Engineer: The target is the disease resistance R13L4/SHOC-2-like LRR domain-containing protein of Oryza meyeriana var. granulata, possibly just one domain: MPSTSPPRENLQSLKLKGELGELPQWIGKLQNLVKLRLEYTKLENPDAAIKVLGALPSLAILHLLEDSFKSGEAGIRLNFRPEDKMFPSLRMLLVSYISELESVKFETGAMPKLELLQFDVSSACRAGFFSGLELLPSLKEFMLDSYSYKDDFMKDLQNQLDKNPNRPILKRY

The starting nanobody, numbered sequentially like the target, is: DVQLQESGGGLVQAGGSLRLSCAASGSLSDFQSVGWWRQAPGKEREFVARINSRGESTLADSVKGRFTISIDSAENTLALQMNRLKPEDTAVYYCFAQDTIRYWGQGTQVTVSS

Predicted starting complex, target first:
């Protein structure tokens, strides 16, 4: 079982590994947290978790790793809305090996400082899997693994990046 | 930097077997994912198999039932057992270890003759 004891409030880096179902209440109080890594946490409500994490004022690096969210019948959908706070300091987002992930959406105003988005395949990807990449005002690089994605996904991804005024680089790894 | 070194490649007839090995300078259990990719001439790298940090394996559909991936914790080596090889399996096989950054070995050639 992962620990639920609150860490010191000046904590700058936190790794949560193991089933939680929902974020501990004390997460929102970590005003100095710069890096957060979630692995196997099986968070049941992605929108609720994103709202809590998006309010963290210093969060610069977010790793959403394998089984960090629990899948419902319709799979997992990550939607980053511009509601209060909007991940004000986030510069790097890693989404890696999340099984049953169906979509990742960025609404206008979300993640104003995001520079690097890194994605590893965790499910079949089609056109429309990502939306709103053209709206990310600071995006400089999108890192995509070397999996052989379907043509419609690749065309859609490149089209969104081409429409982004920053002309972020698509880098394969 | 993590250094990875593959061994065990070679020439084998279709239907045969090979076992690839990957030695690592850092503990393989410390990574989110360790595994193998391959690259055939003129093609992009293709996922083959991985083991996650819980020890669960995932294999590409093209190799399921023929390949097995494992870690020898005592030797700190990653292995890929390749059975019933086909000419389509001919490629350079790369070991990888990943957390935030993906580290690659230099590759080992596997050639399957018909």
């Amino acid at each position: 079982m992962p620990s639920t004891s609150p860490p010191r409030e000046n904590l700058q880096s936190l790794k949560l590994k193991g089933e939680l179902g929902e974020l501990p209440q004390w997460i929102g109080k970590l005003q100095n947290l710069v890096k957060l890594r979630l692995e196997y946490t099986k968070l049941e409500n992605p929108d609720a978790a994103i709202k809590v994490l998006g309010a963290l004022p210093s969060l610069a690096i977010l790793h959403l790793l394998e089984d960090s969210f629990k899948s419902g019948e319709a799979g997992i959908r990550l939607n980053f809305r511009p509601e209060d706070k909007m991940f004000p300091s986030l510069r790097m987002l890693l989404v890696s090996y999340i099984s049953e992930l169906e979509s990742v959406k960025f609404e206008t105003g979300a993640m104003p400082k995001l520079e690097l988005l890194q994605f590893d395949v965790s499910s079949a990807c089609r056109a429309g899997f990502f939306s709103g990449l053209e709206l990310l005002p600071s995006l400089k690089e999108f890192m995509l693994d070397s999996y052989s994605y379907k043509d419609d996904f690749m065309k859609d991804l490149q089209n969104q990046l081409d429409k982004n005024p920053n002309r972020p680089i698509l880098k394969r790894y | 930097d993590v250094q990875l070194q593959e061994s065990g490649g070679g020439l084998v007839q279709a239907g045969g077997s090979l076992r690839l090995s990957c030695a690592a300078s850092g503990s393989l259990s410390d990574f989110q994912s360790v595994g193998w990719w391959r690259q055939a001439p003129g093609k992009e790298r293709e996922f083959v198999a991985r083991i996650n940090s819980r020890g669960e394996s995932t294999l590409a559909d093209s190799v399921k039932g023929r390949f097995t991936i494992s870690i020898d914790s005592a030797e700190n080596t990653l292995a890929l057992q390749m059975n019933r090889l086909k000419p389509e399996d001919t490629a350079v096989y790369y070991c990888f270890a990943q957390d935030t950054i993906r580290y690659w070995g230099q590759g080992t050639q596997v050639t399957v003759s018909s």

Analyst: Every structure and effect on binding here is a computational prediction, not a measurement.

Engineer: The binder's Asn52 hydrogen-bonds to target Glu66. What does asparagine 52 to glutamate do?

Analyst: It is expected to hurt. The mutant has no reliable pose, plausibly because the two carboxylates repel.

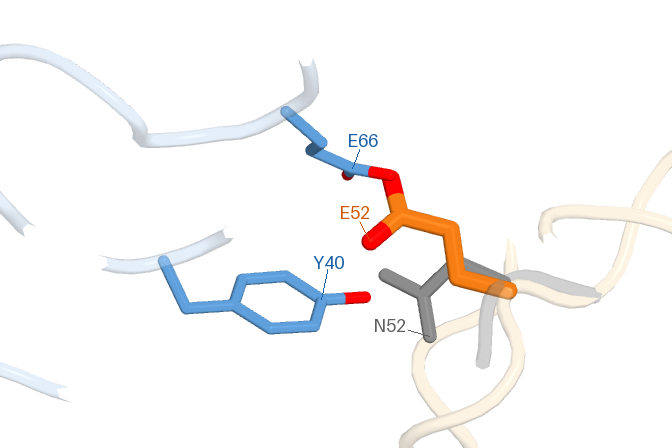
Asparagine 52 (gray) to glutamate (orange), overlaid on the earlier pose, with target Tyr40 and Glu66 (blue). Throughout, dashed lines are the polar contacts of just the one model drawn; some don't hold up in repeat predictions, and the text doesn't count them.

Engineer: In CDR1, Gln32 touches target Leu65 and Tyr97 and hydrogen-bonds to Ser96. What about glutamine 32 to lysine?

Analyst: That is computed to be unfavorable, and the placement is uncertain. Lysine's amine may replace the amide's hydrogen bonding poorly.

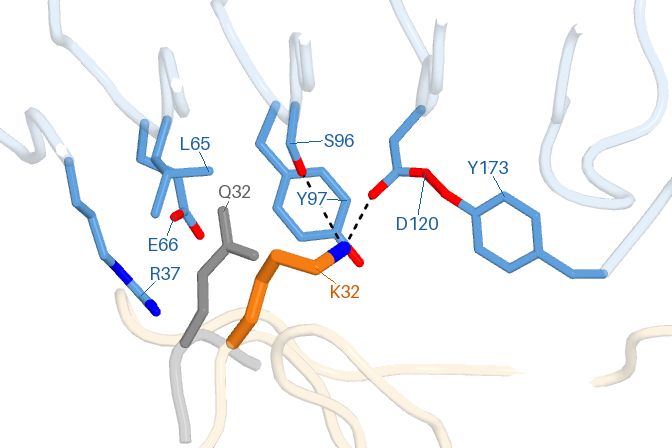
Glutamine 32 to lysine, with target Leu65, Ser96 and Tyr97.

Engineer: And glutamine 32 to aspartate?

Analyst: Expected to hurt, with no dependable contacts to read. Aspartate may be too short to reach target Ser96.

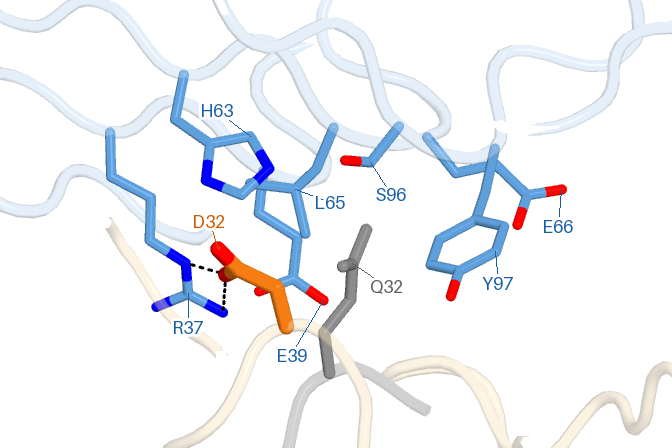
Glutamine 32 to aspartate, with target Glu39, Leu65 and Ser96.

Engineer: In CDR2, Arg54 rests on target Tyr40, with a backbone hydrogen bond, and forms a salt bridge with Asp67 near Lys42. How does arginine 54 to leucine fare?

Analyst: The mutation is computed to be unfavorable. No clear pose emerges, but leucine may suit this polar patch poorly.

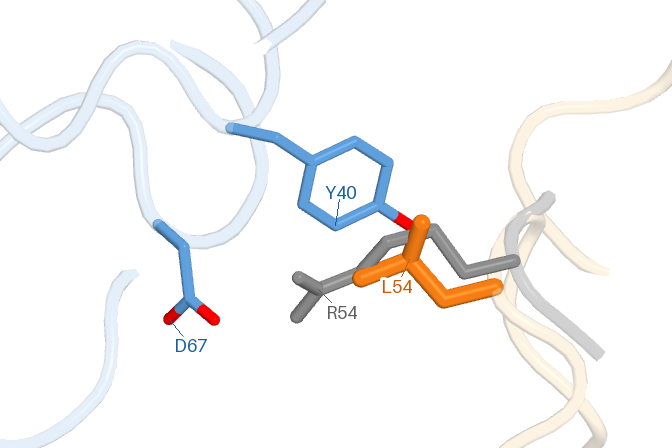
Arginine 54 to leucine, with target Tyr40 and Asp67.

Engineer: Ser33 in CDR1 lies against target Tyr97. What about serine 33 to glutamate?

Analyst: It is expected to hurt. The geometry is unresolved, though a long, charged side chain may not fit against that ring.

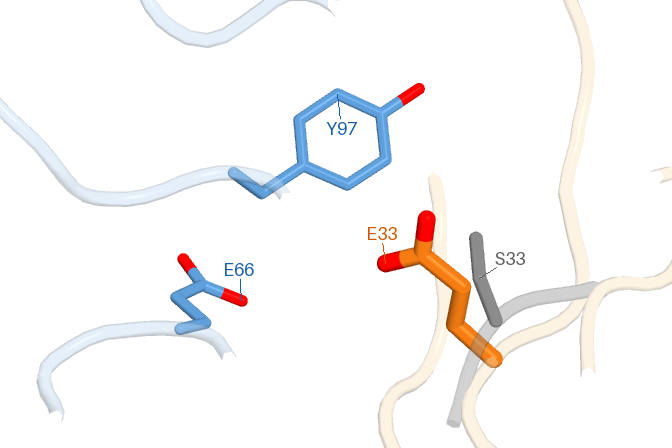
Serine 33 to glutamate, with target Glu66 and Tyr97.

Engineer: Back beside target Leu65, Ser96 and Tyr97, what does glutamine 32 to methionine do?

Analyst: It is computed to be neutral, so the template keeps glutamine. Methionine touches all three but loses the hydrogen bond. Packing by its long, unbranched chain may compensate.

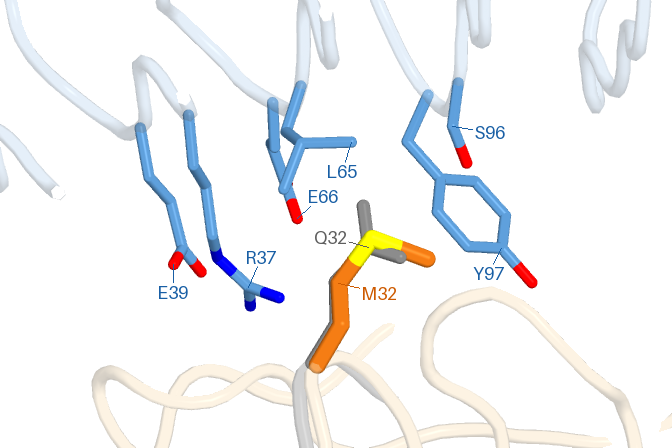
Glutamine 32 to methionine, with target Leu65, Ser96 and Tyr97.

Engineer: In CDR3, Arg102 pairs with target Asp120, hydrogen-bonds to Tyr97 and leans on Tyr173. What if we change arginine 102 to tyrosine?

Analyst: That is computed to be unfavorable. The mutant cannot be placed reliably, perhaps because tyrosine offers the target's aspartate no countercharge.

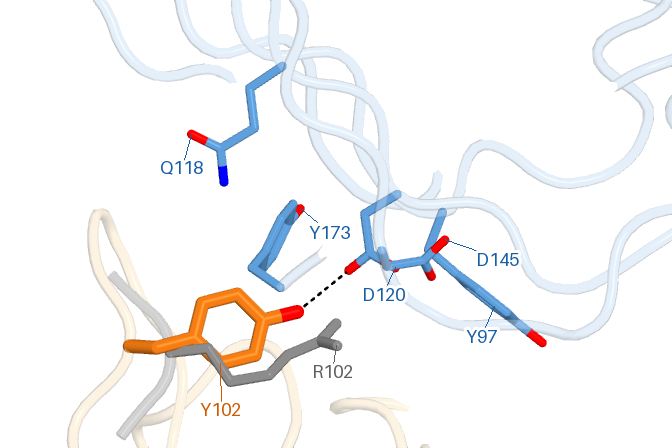
Arginine 102 to tyrosine, with target Tyr97, Asp120 and Tyr173.

Engineer: Asp99 in CDR3 forms a salt bridge with target Arg37. How about aspartate 99 to glutamate?

Analyst: Little change is expected, and aspartate stays. Glutamate keeps the bridge and adds packing against Arg37, suggesting that either length can deliver the charge.

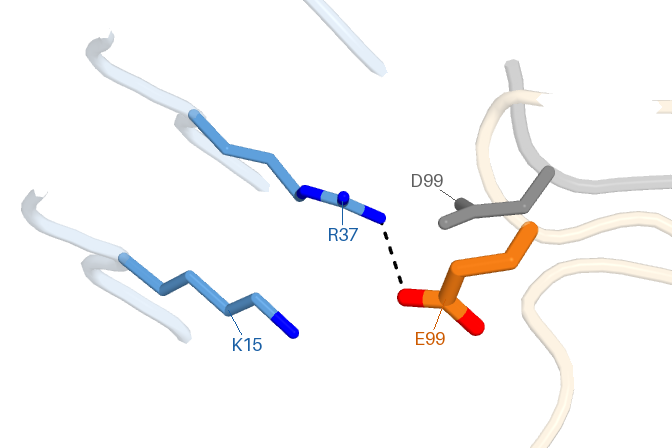
Aspartate 99 to glutamate, with target Lys15 and Arg37.

Engineer: Returning to the contact with target Tyr40 and Asp67, what about arginine 54 to glycine?

Analyst: Expected to hurt, leaving the pose in doubt. Glycine has no side chain to lay against Tyr40 and may loosen the loop.

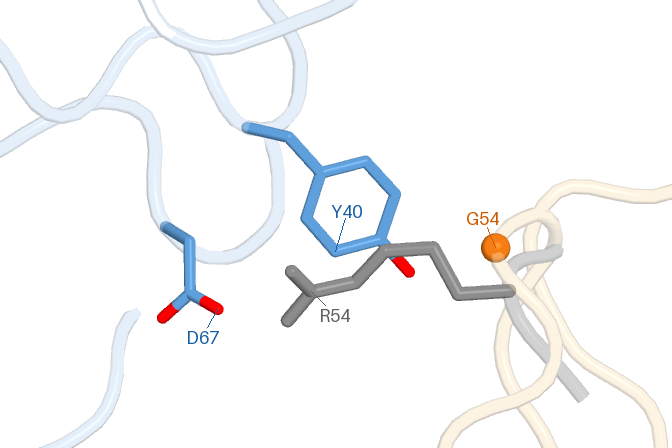
Arginine 54 to glycine, with target Tyr40 and Asp67.

Engineer: And glutamine 32 to isoleucine, where the amide bonds to target Ser96?

Analyst: Isoleucine is computed to be unfavorable. Without a trustworthy pose, I can only infer that branching near the backbone fits worse than a long, flexible chain.

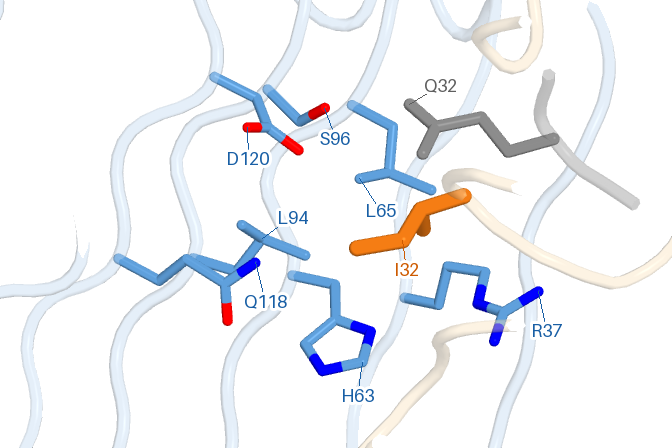
Glutamine 32 to isoleucine, with target Leu65, Leu94 and Ser96.

Engineer: Ser53 in CDR2 hydrogen-bonds to target Lys17, Glu39 and Tyr40. What does serine 53 to leucine do?

Analyst: It is expected to hurt. Its contacts are uncertain, but leucine lacks the hydroxyl and probably crowds this polar site.

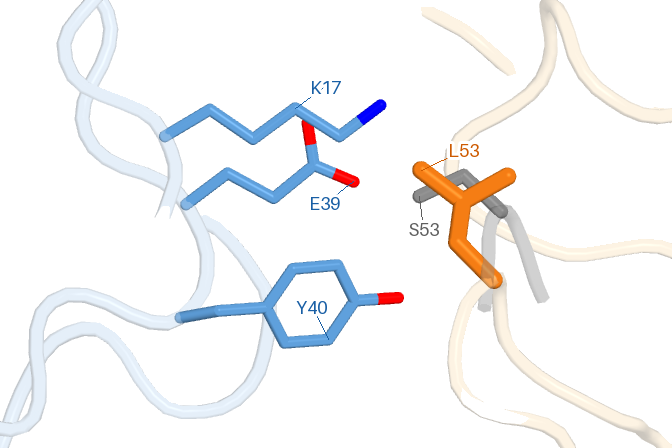
Serine 53 to leucine, with target Lys17, Glu39 and Tyr40.

Engineer: What about serine 33 to threonine, against target Tyr97?

Analyst: That is expected to help, and this mutant becomes the template. Threonine touches the same tyrosine, so the contacts don't explain the gain, though its extra methyl may fit more snugly.

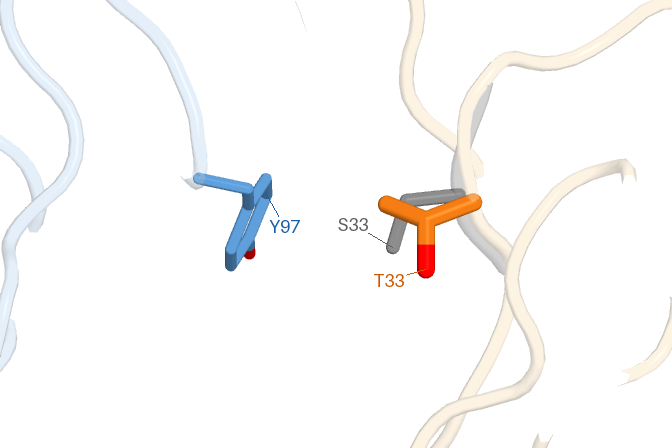
Serine 33 to threonine, with target Tyr97.

Engineer: In this template, Ser53 hydrogen-bonds to target Lys17 and Tyr40. How does serine 53 to arginine fare?

Analyst: It is computed to be strongly unfavorable, with no credible pose. As with leucine, bulk is a likely problem, perhaps compounded by repulsion from Lys17.

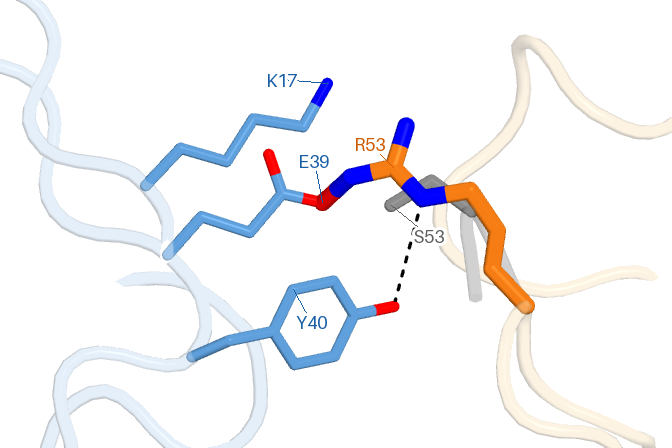
Serine 53 to arginine, with target Lys17, Glu39 and Tyr40.

Engineer: Gln98 in CDR3 hydrogen-bonds to target Asp120. What about glutamine 98 to isoleucine?

Analyst: Expected to hurt badly. The arrangement is unresolved, but isoleucine cannot donate that bond and may leave the carboxylate against a nonpolar surface.

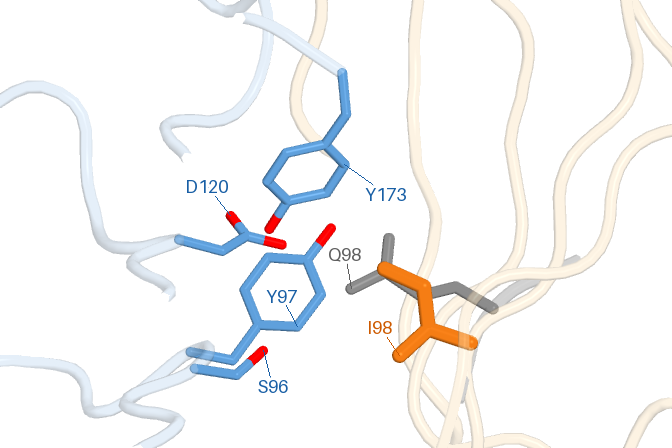
Glutamine 98 to isoleucine, with target Tyr97 and Asp120.

Engineer: Thr100 in CDR3 touches target His63 and Leu94, with a backbone hydrogen bond to Gln118. And threonine 100 to valine?

Analyst: This is computed to be strongly favorable and joins Thr33 in the template. Valine keeps the Leu94 contact and backbone bond but loses His63, while binder Arg102 gains a salt bridge with target Asp145. A methyl in place of the hydroxyl probably suits the nonpolar leucine while preserving shape.

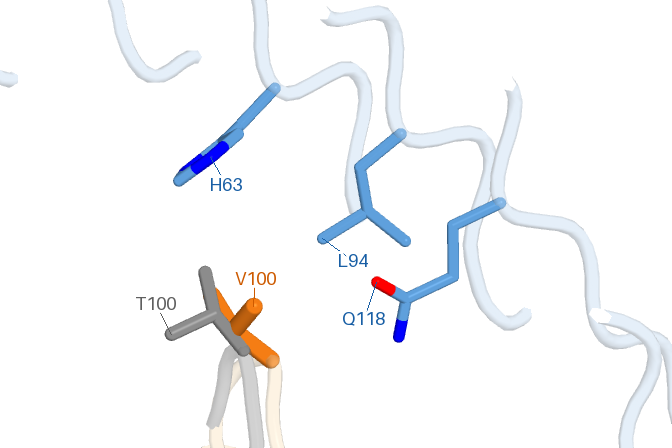
Threonine 100 to valine, with target His63, Leu94 and Gln118.

Engineer: The template's Gln32 now touches target Leu65 and hydrogen-bonds to Ser96. What does glutamine 32 to arginine do?

Analyst: It is expected to help, and the template takes it. Arginine keeps both contacts and reaches target Glu39, despite the positive Arg37 nearby. Its reach and broad hydrogen-bonding tip may matter more than charge, since lysine is computed to be unfavorable, albeit on an earlier template.

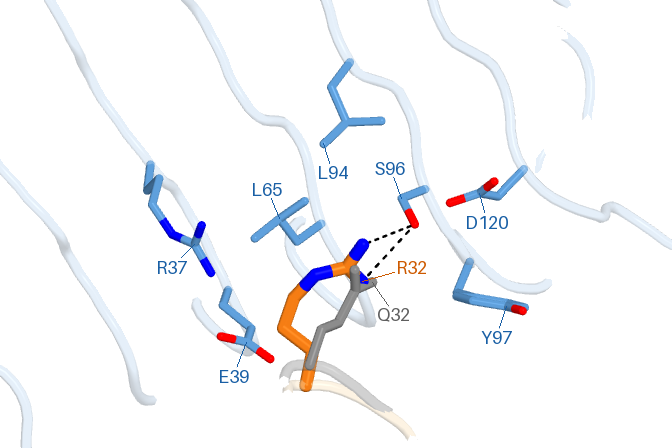
Glutamine 32 to arginine, with target Arg37, Glu39, Leu65 and Ser96.

Engineer: Binder Arg54 now lies on target Tyr40 near Lys42, without its Asp67 bridge. What about arginine 54 to histidine?

Analyst: Histidine is computed to be unfavorable, so arginine stays. The ring still touches Tyr40, but binder Ser53 loses its backbone hydrogen bond to that residue. Arginine may help position the loop, which would also fit the leucine and glycine results.

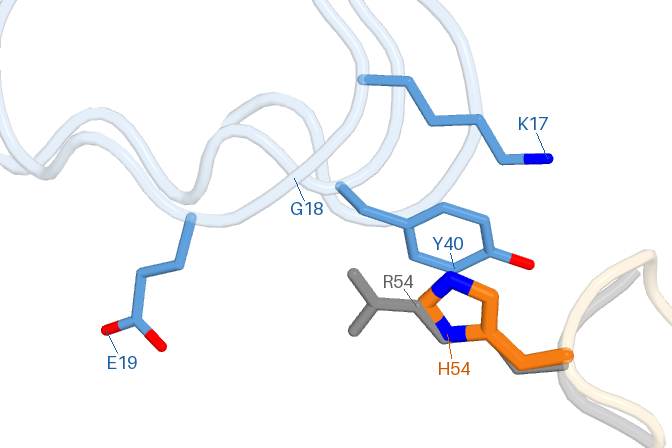
Arginine 54 to histidine, with target Lys17 and Tyr40.

Engineer: Which design is best overall?

Analyst: The one combining serine 33 to threonine, threonine 100 to valine and glutamine 32 to arginine. It is computed to be far more favorable than the start, with a confidently predicted interface: DVQLQESGGGLVQAGGSLRLSCAASGSLSDFRTVGWWRQAPGKEREFVARINSRGESTLADSVKGRFTISIDSAENTLALQMNRLKPEDTAVYYCFAQDVIRYWGQGTQVTVSS

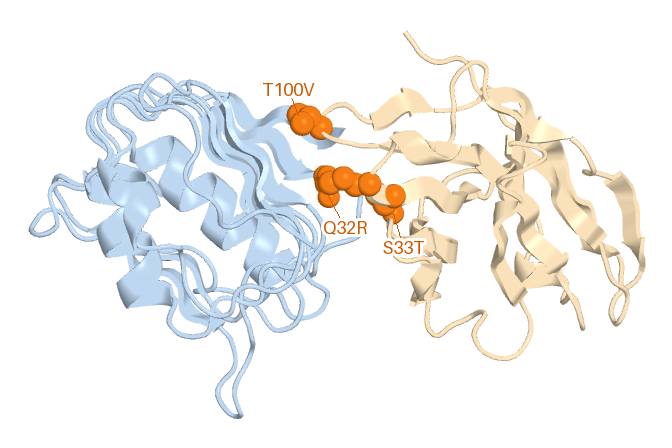
The final complex, with the target pale blue, the binder pale orange and the mutated side chains as orange spheres.

Engineer: What does this target want from a binder?

Analyst: The predictions favor a polar network supported by compact packing residues. In CDR1, that means a long arginine at 32 reaching target Glu39, Leu65 and Ser96, and threonine at 33 against Tyr97.

In CDR2, they favor a neutral amide at 52 for target Glu66, a small hydroxyl at 53 for Lys17, Glu39 and Tyr40, and arginine at 54 on Tyr40.

In CDR3, they favor a hydrogen-bond donor at 98 for target Asp120, either acid at 99 for Arg37, valine at 100 against Leu94, and arginine at 102 for Tyr97, Asp145 and Tyr173. Binder Trp37 also meets target Ser146 and Tyr147, and binder Arg50 pairs with target Glu66, though no mutant probes either.

On the binder, the predictions argue against glutamate at 33 or 52, bulk at 53, and lysine, aspartate or isoleucine at 32. They also discourage trading Gln98 for a nonpolar side chain or giving up the arginines at 54 and 102.